# Nanobody variants against a DUF6894 family protein

The target was a DUF6894 family protein from Phenylobacterium sp., possibly a single domain of it. The site spanned helices, strands and loops, with methionines and aromatic residues alongside charged side chains.

Target sequence: MARYYFHAENGRRVVDEQGSDYENDAAARHAALRLLCEMLPMMEQHLWRGRPARVLVTNAAQEEVFVLTVEATASDI

Starting nanobody (VHH): QVQLQESGGGLVQAGGSLRLSCAASGSISSSNFTTWYRQAPGKQREWVATMWGDGDLDYASSVEGRFTLSRDNAKNTVYLQMNSLKPEDTAVYYCNLLVGPKGYWGQGTQVTVSS

Computed backbone of the complex, before any changes:
Amino acid sequence: MARYYFHAENGRRVVDEQGSDYENDAAARHAALRLLCEMLPMMEQHLWRGRPARVLVTNAAQEEVFVLTVEATASDI
Amino acid sequence: QVQLQESGGGLVQAGGSLRLSCAASGSISSSNFTTWYRQAPGKQREWVATMWGDGDLDYASSVEGRFTLSRDNAKNTVYLQMNSLKPEDTAVYYCNLLVGPKGYWGQGTQVTVSS
């Protein structure tokens, strides 16, 4: 069991000060993916304005464990 | 544990107004996001509006200019003021709260707009 912190970003940062316990990094990656999926509907306008949706996950030492990023890229043609 | 309770739904004529409340109980005075969704019969759940933890507001284009989010931090309550209601706003409205990776849902409140 380890404590993970799930910070949401879309041009601005919403800090997770509480944290949540998971068995391992794989479980934390699954939780981060679910959080990102829940965020995407509210982020549609921001994505097309060049603001990636990100979930940054840190450990108890505040070290980055991983990050998930979704961005929208339009073709120049 | 967090529990959410929506209220304020009802039957209203087109052009009317309603104010929905999402009241949170438990230890969530520093929530990350509060979001309203709605679901009409036979349709997918649709995003309506979000209050970010820093107070920024986002609205779906279908409701922008008609719906307004606000909050009362002392009551742990987020409000959705719905003005100029249309029959197509008829749905069950759900409040969702995200605290880190944890999502909490209310039971929903019915809004019915008659023509």

Every structure here was modelled, and every verdict on binding came from a computed assessment of the interface, not an experiment. Residues are numbered sequentially along each chain, without an antibody numbering scheme.

In the starting model, the nanobody's CDR1 lay against target Ala8, Val14 and Met42, and its framework Trp47 covered target Pro41 and Met42. CDR2 reached target residues including Arg12, Met43 and His46, while CDR3 met target Phe6, Tyr22, Leu35 and Glu38, among others. Each variant was made from and compared with the current lead, initially this starting design.

## 1. S30T

S30T in CDR1 was predicted to be neutral and was not kept. Neither serine nor threonine made a consistent contact with the target, so the added methyl group had no evident partner.

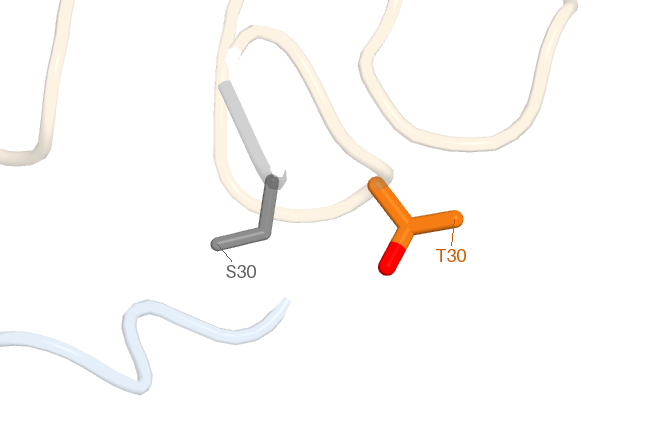
S30T, with the old binder laid onto the new pose and no target residue near enough to draw; close-ups show old side chains in gray, new ones in orange and target residues in blue. Each close-up shows one of several predicted models, with close polar atoms joined by dashes; the text follows the consensus of the predictions, so the two can differ.

## 2. W52F

The CDR2 change W52F ranked level with the current lead, and tryptophan stayed. Phenylalanine preserved the contacts with target Asn10 and Val14 but lost Met43, while binder Trp47 picked up target Gln45. A smaller aromatic ring apparently did much the same job.

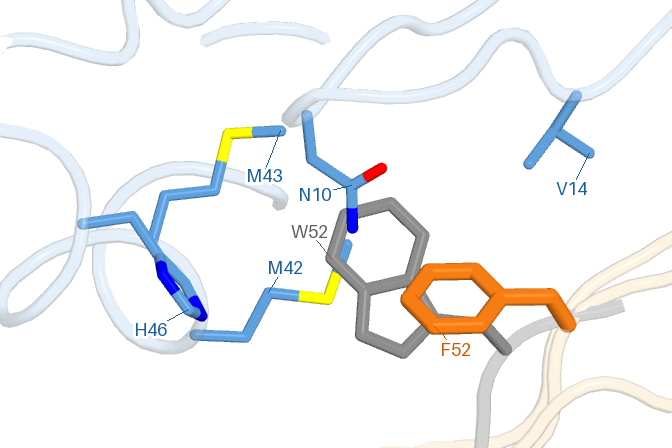
W52F with target Asn10, Val14, Met42, Met43 and His46.

## 3. V99N

V99N in CDR3 brought no predicted gain or loss and was set aside. Both residues only grazed target Gln18, which may explain why exchanging a hydrophobic side chain for an amide mattered so little.

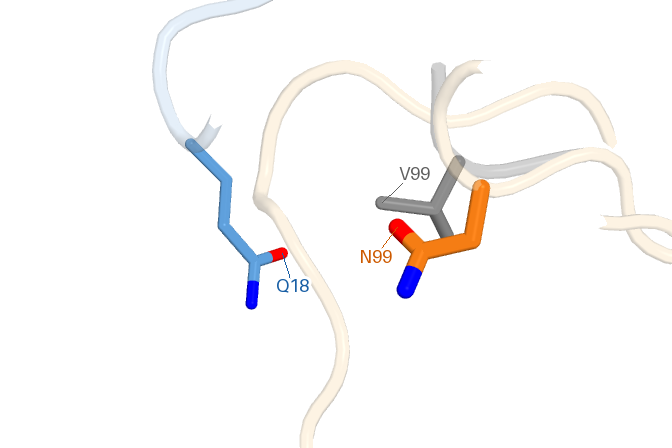
V99N with target Gln18.

## 4. L57T

With L57T in CDR2, the ranking held steady and the current lead stood. Neither leucine nor the smaller, more polar threonine engaged the target consistently.

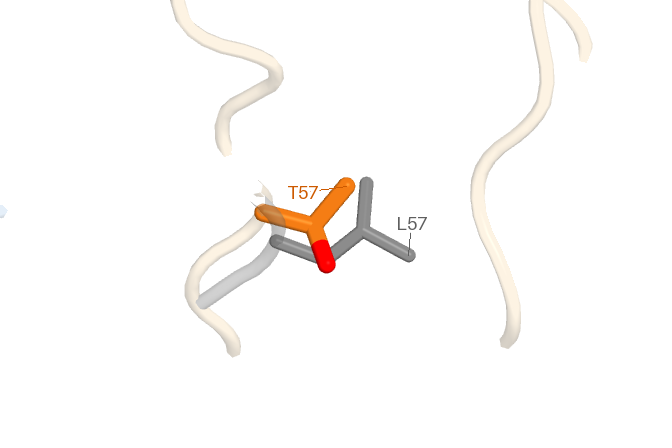
L57T, with no target residue near enough to draw.

## 5. G103H

G103H in CDR3 was predicted to bind about as well as the current lead and was not adopted. Glycine had only brushed target Glu38, whereas histidine lay against it and formed a hydrogen bond. Binder Val99 also settled against target Gln18, but binder Asp56 and Leu98 lost their packing with target Arg12 and Glu38, respectively. The gains and losses may have cancelled.

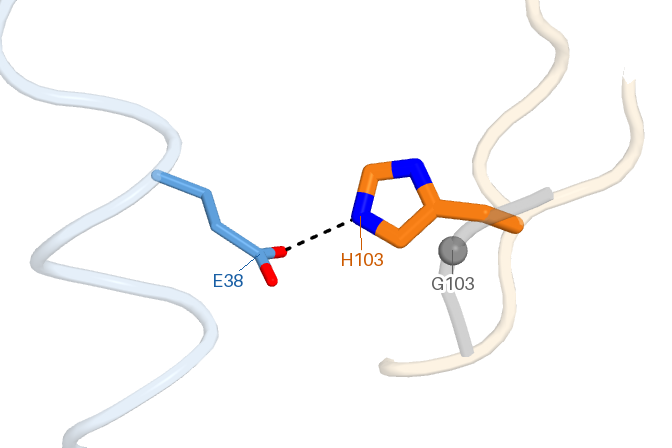
G103H with target Glu38.

## 6. G100S

The CDR3 change G100S scored alongside the current lead, so glycine remained. It had lightly touched target Phe6, Asp16 and Leu35. Serine made a hydrogen bond to the Phe6 backbone, and binder Pro101 gained contact with target Leu35. A small side chain evidently fitted, though its hydrogen bond may only have repaid the cost of taking a hydroxyl out of water.

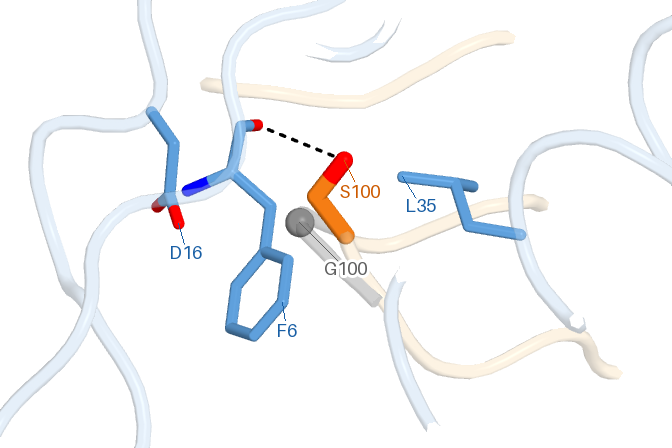
G100S with target Phe6, Asp16 and Leu35.

## 7. P101G

P101G in CDR3 caused a large predicted loss and was rejected. Proline had nestled among target Phe6, Ser20, Tyr22 and Ala31, and the glycine variant could not be placed reliably on the target. Removing the ring probably cost both hydrophobic contact and the backbone restraint that shaped the loop.

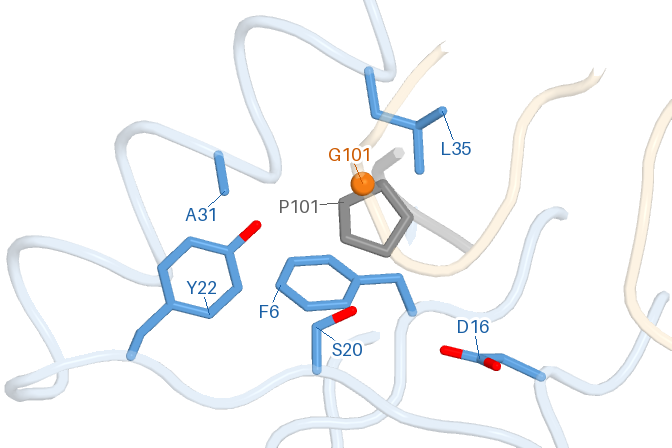
P101G with target Phe6, Asp16, Ser20, Tyr22, Ala31 and Leu35.

## 8. Y59T

Y59T in CDR2 left the prediction essentially unchanged and was dropped. Tyrosine's glancing contact with target Gln45 disappeared. Binder Trp52 gained packing against target Arg12, while binder Asp58 lost its packing against target His46. The tyrosine ring seemed to contribute little.

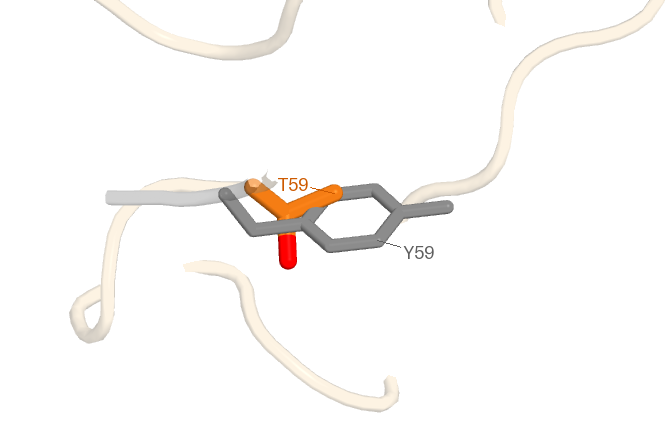
Y59T, with no target residue within drawing range.

## 9. G103A

G103A in CDR3 ranked higher and became the current lead. Alanine rested against target Glu38, which glycine had scarcely reached, and the binder's framework Tyr37 gained contact with target Pro41. Unlike histidine, a methyl group may have been small enough to fill the gap without disturbing other contacts.

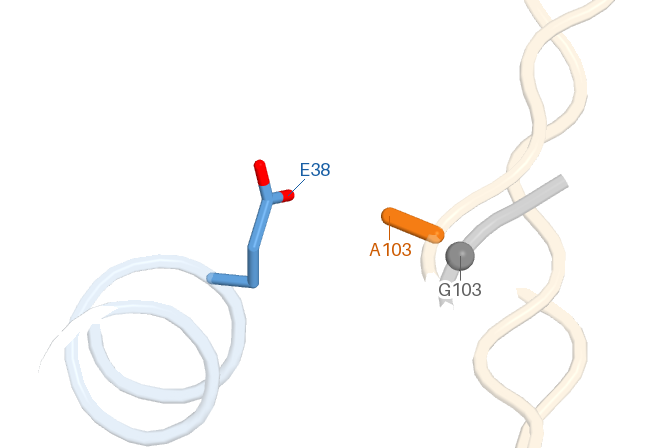
G103A with target Glu38.

## 10. L98V

Added to G103A, the CDR3 change L98V was predicted to be beneficial and was carried forward. Leucine had leaned on target Glu38, whereas valine merely skimmed target Leu35. Binder Phe33 exchanged target Ala8 for Leu35, and binder Asn32 and Trp52 lost their packing against target Val14. The shorter side chain may have let Phe33 settle toward the helix, but the contacts alone did not explain the gain.

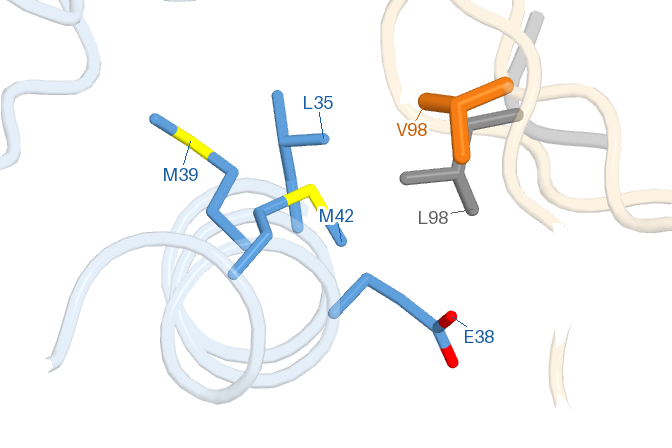
L98V with target Leu35, Glu38, Met39 and Met42.

## 11. G53I

G53I in CDR2 scored below the current lead, G103A+L98V, and was discarded. Isoleucine turned a marginal contact with target Val14 into hydrophobic packing, so the contacts gave no obvious reason for the loss. Perhaps the loop needed a backbone conformation that is easy for glycine and awkward for a beta-branched residue.

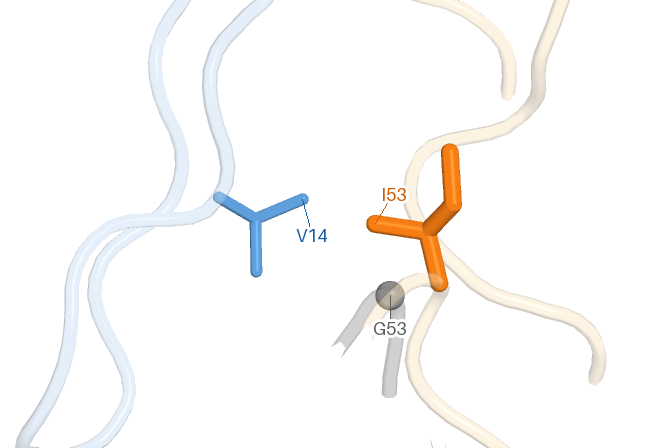
G53I with target Val14.

## 12. G100Y

The CDR3 variant G100Y was predicted to bind far worse and went no further. Glycine had sat just within reach of target Phe6, Asp16 and Leu35, but tyrosine left the binding arrangement uncertain. Since serine had been tolerated, the likely problem was the bulk of the ring.

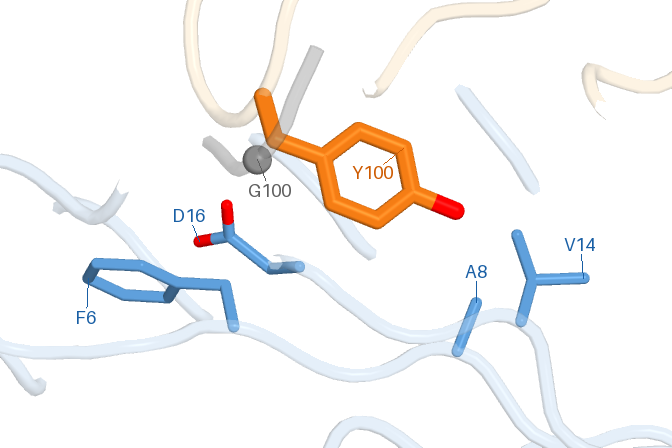
G100Y with target Phe6, Ala8, Val14 and Asp16.

## 13. P101R

P101R in CDR3 ranked far lower, and proline was retained. Its contacts with target Phe6, Ser20 and Tyr22 gave way to a complex too uncertain to interpret. A long, charged side chain probably suited this aromatic patch poorly, and the similar result with glycine suggested that proline's compact, rigid ring was what mattered.

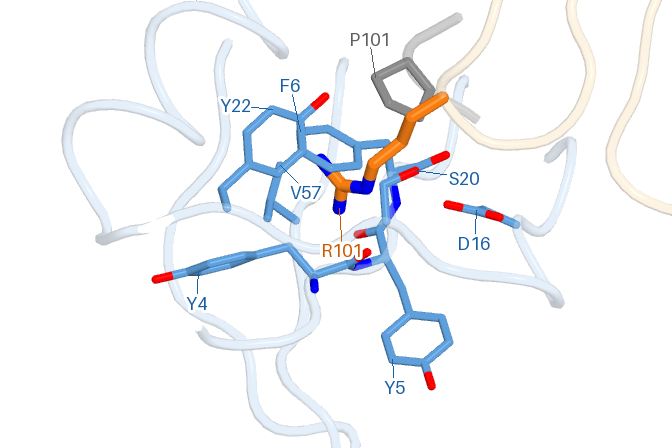
P101R laid onto the earlier design's pose, with target residues including Phe6, Asp16, Ser20 and Tyr22.

## 14. G100K

G100K in CDR3 was predicted to be strongly deleterious and was rejected. Target Asp16, which glycine had brushed along with Phe6 and Leu35, might have offered lysine a salt bridge, yet no dependable model of the complex emerged. As with tyrosine, lack of room was the simplest inference.

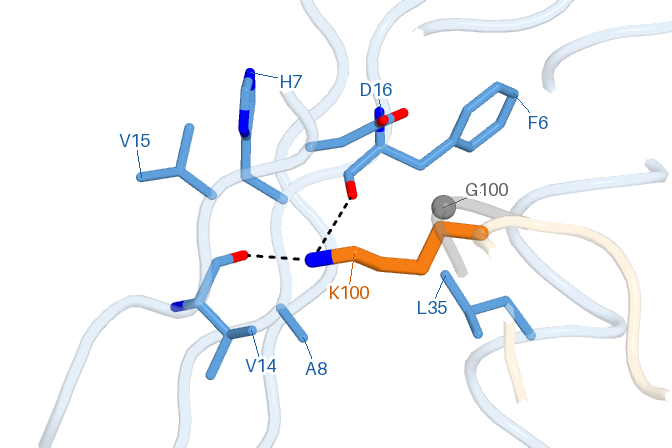
G100K with target residues including Phe6, Val14, Asp16 and Leu35.

## 15. S30T

On the G103A+L98V background, S30T in CDR1 gave a large predicted gain and became the current lead. The residue itself remained peripheral, trading faint contacts with target Val14 and Val15 for an equally faint one with Gln18. Elsewhere, binder Asn32 gained a hydrogen bond to the backbone of target Phe6, binder Phe33 reached target Glu38, and binder Trp52 recovered target Val14.

The benefit therefore looked indirect, perhaps arising from a shift in how CDR1 sat. Because the same change had been neutral in the starting design, it apparently depended on one or both CDR3 changes.

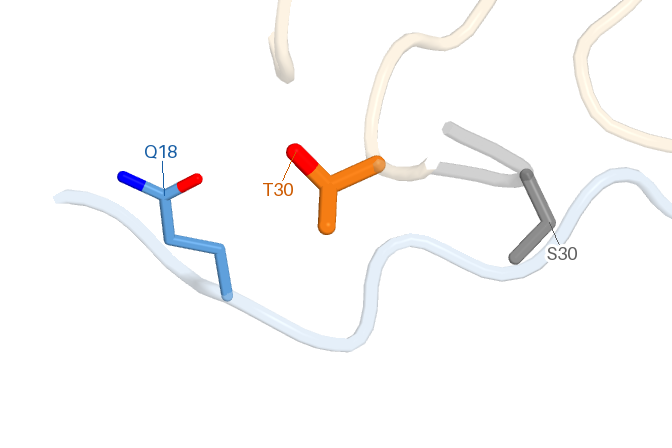
S30T with target Gln18, the old binder laid onto the new pose.

## 16. S31M

S31M in CDR1 made no appreciable difference to the ranking and was not kept. Methionine, like serine, only grazed target Val14. Binder Thr30 gained a hydrogen bond to target Gln18, without any predicted benefit.

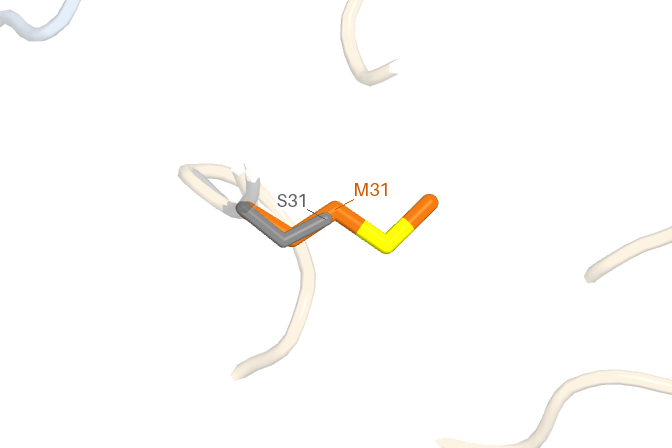
S31M, with no target residue close enough to show.

## The final design

The best design was S30T+L98V+G103A. It ranked far above the start, and its interface was predicted with confidence.

Final sequence: QVQLQESGGGLVQAGGSLRLSCAASGSISTSNFTTWYRQAPGKQREWVATMWGDGDLDYASSVEGRFTLSRDNAKNTVYLQMNSLKPEDTAVYYCNLVVGPKAYWGQGTQVTVSS

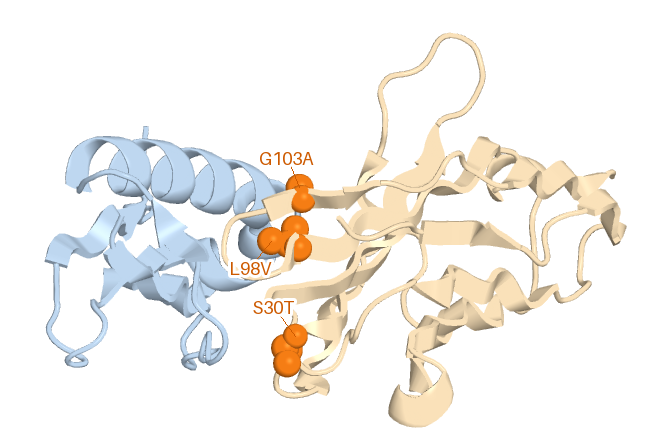
The final complex, with the target in pale blue, the binder in pale orange and the side chains changed by S30T+L98V+G103A as orange spheres.

## What this target wants from a binder

The predictions favored hydrophobic and aromatic cover over the target's helical surface. In the final model, binder Phe33, Thr35, Trp47, Thr50 and Trp52 surrounded target Met42, and binder Tyr37 met target Pro41. Among the polar contacts, binder Asp54 and Asp56 formed salt bridges with target Arg12, while binder Asp58 and Asn32 hydrogen-bonded to target His46 and the Phe6 backbone, respectively. Of these binder positions only 52 was varied, and it tolerated phenylalanine, so the roles of the others rested on modelled contacts alone.

The clearest preferences lay in CDR3: proline at 101 against target Phe6 and Tyr22, glycine or serine at 100, alanine at 103 beside target Glu38, and valine over leucine at 98. With Val98 and Ala103 in place, the predictions also favored threonine at binder position 30. They disfavored replacing Pro101, adding bulk at 100 and putting isoleucine at 53, and an extra hydrogen bond or hydrophobic contact was not in itself enough to raise a design's rank.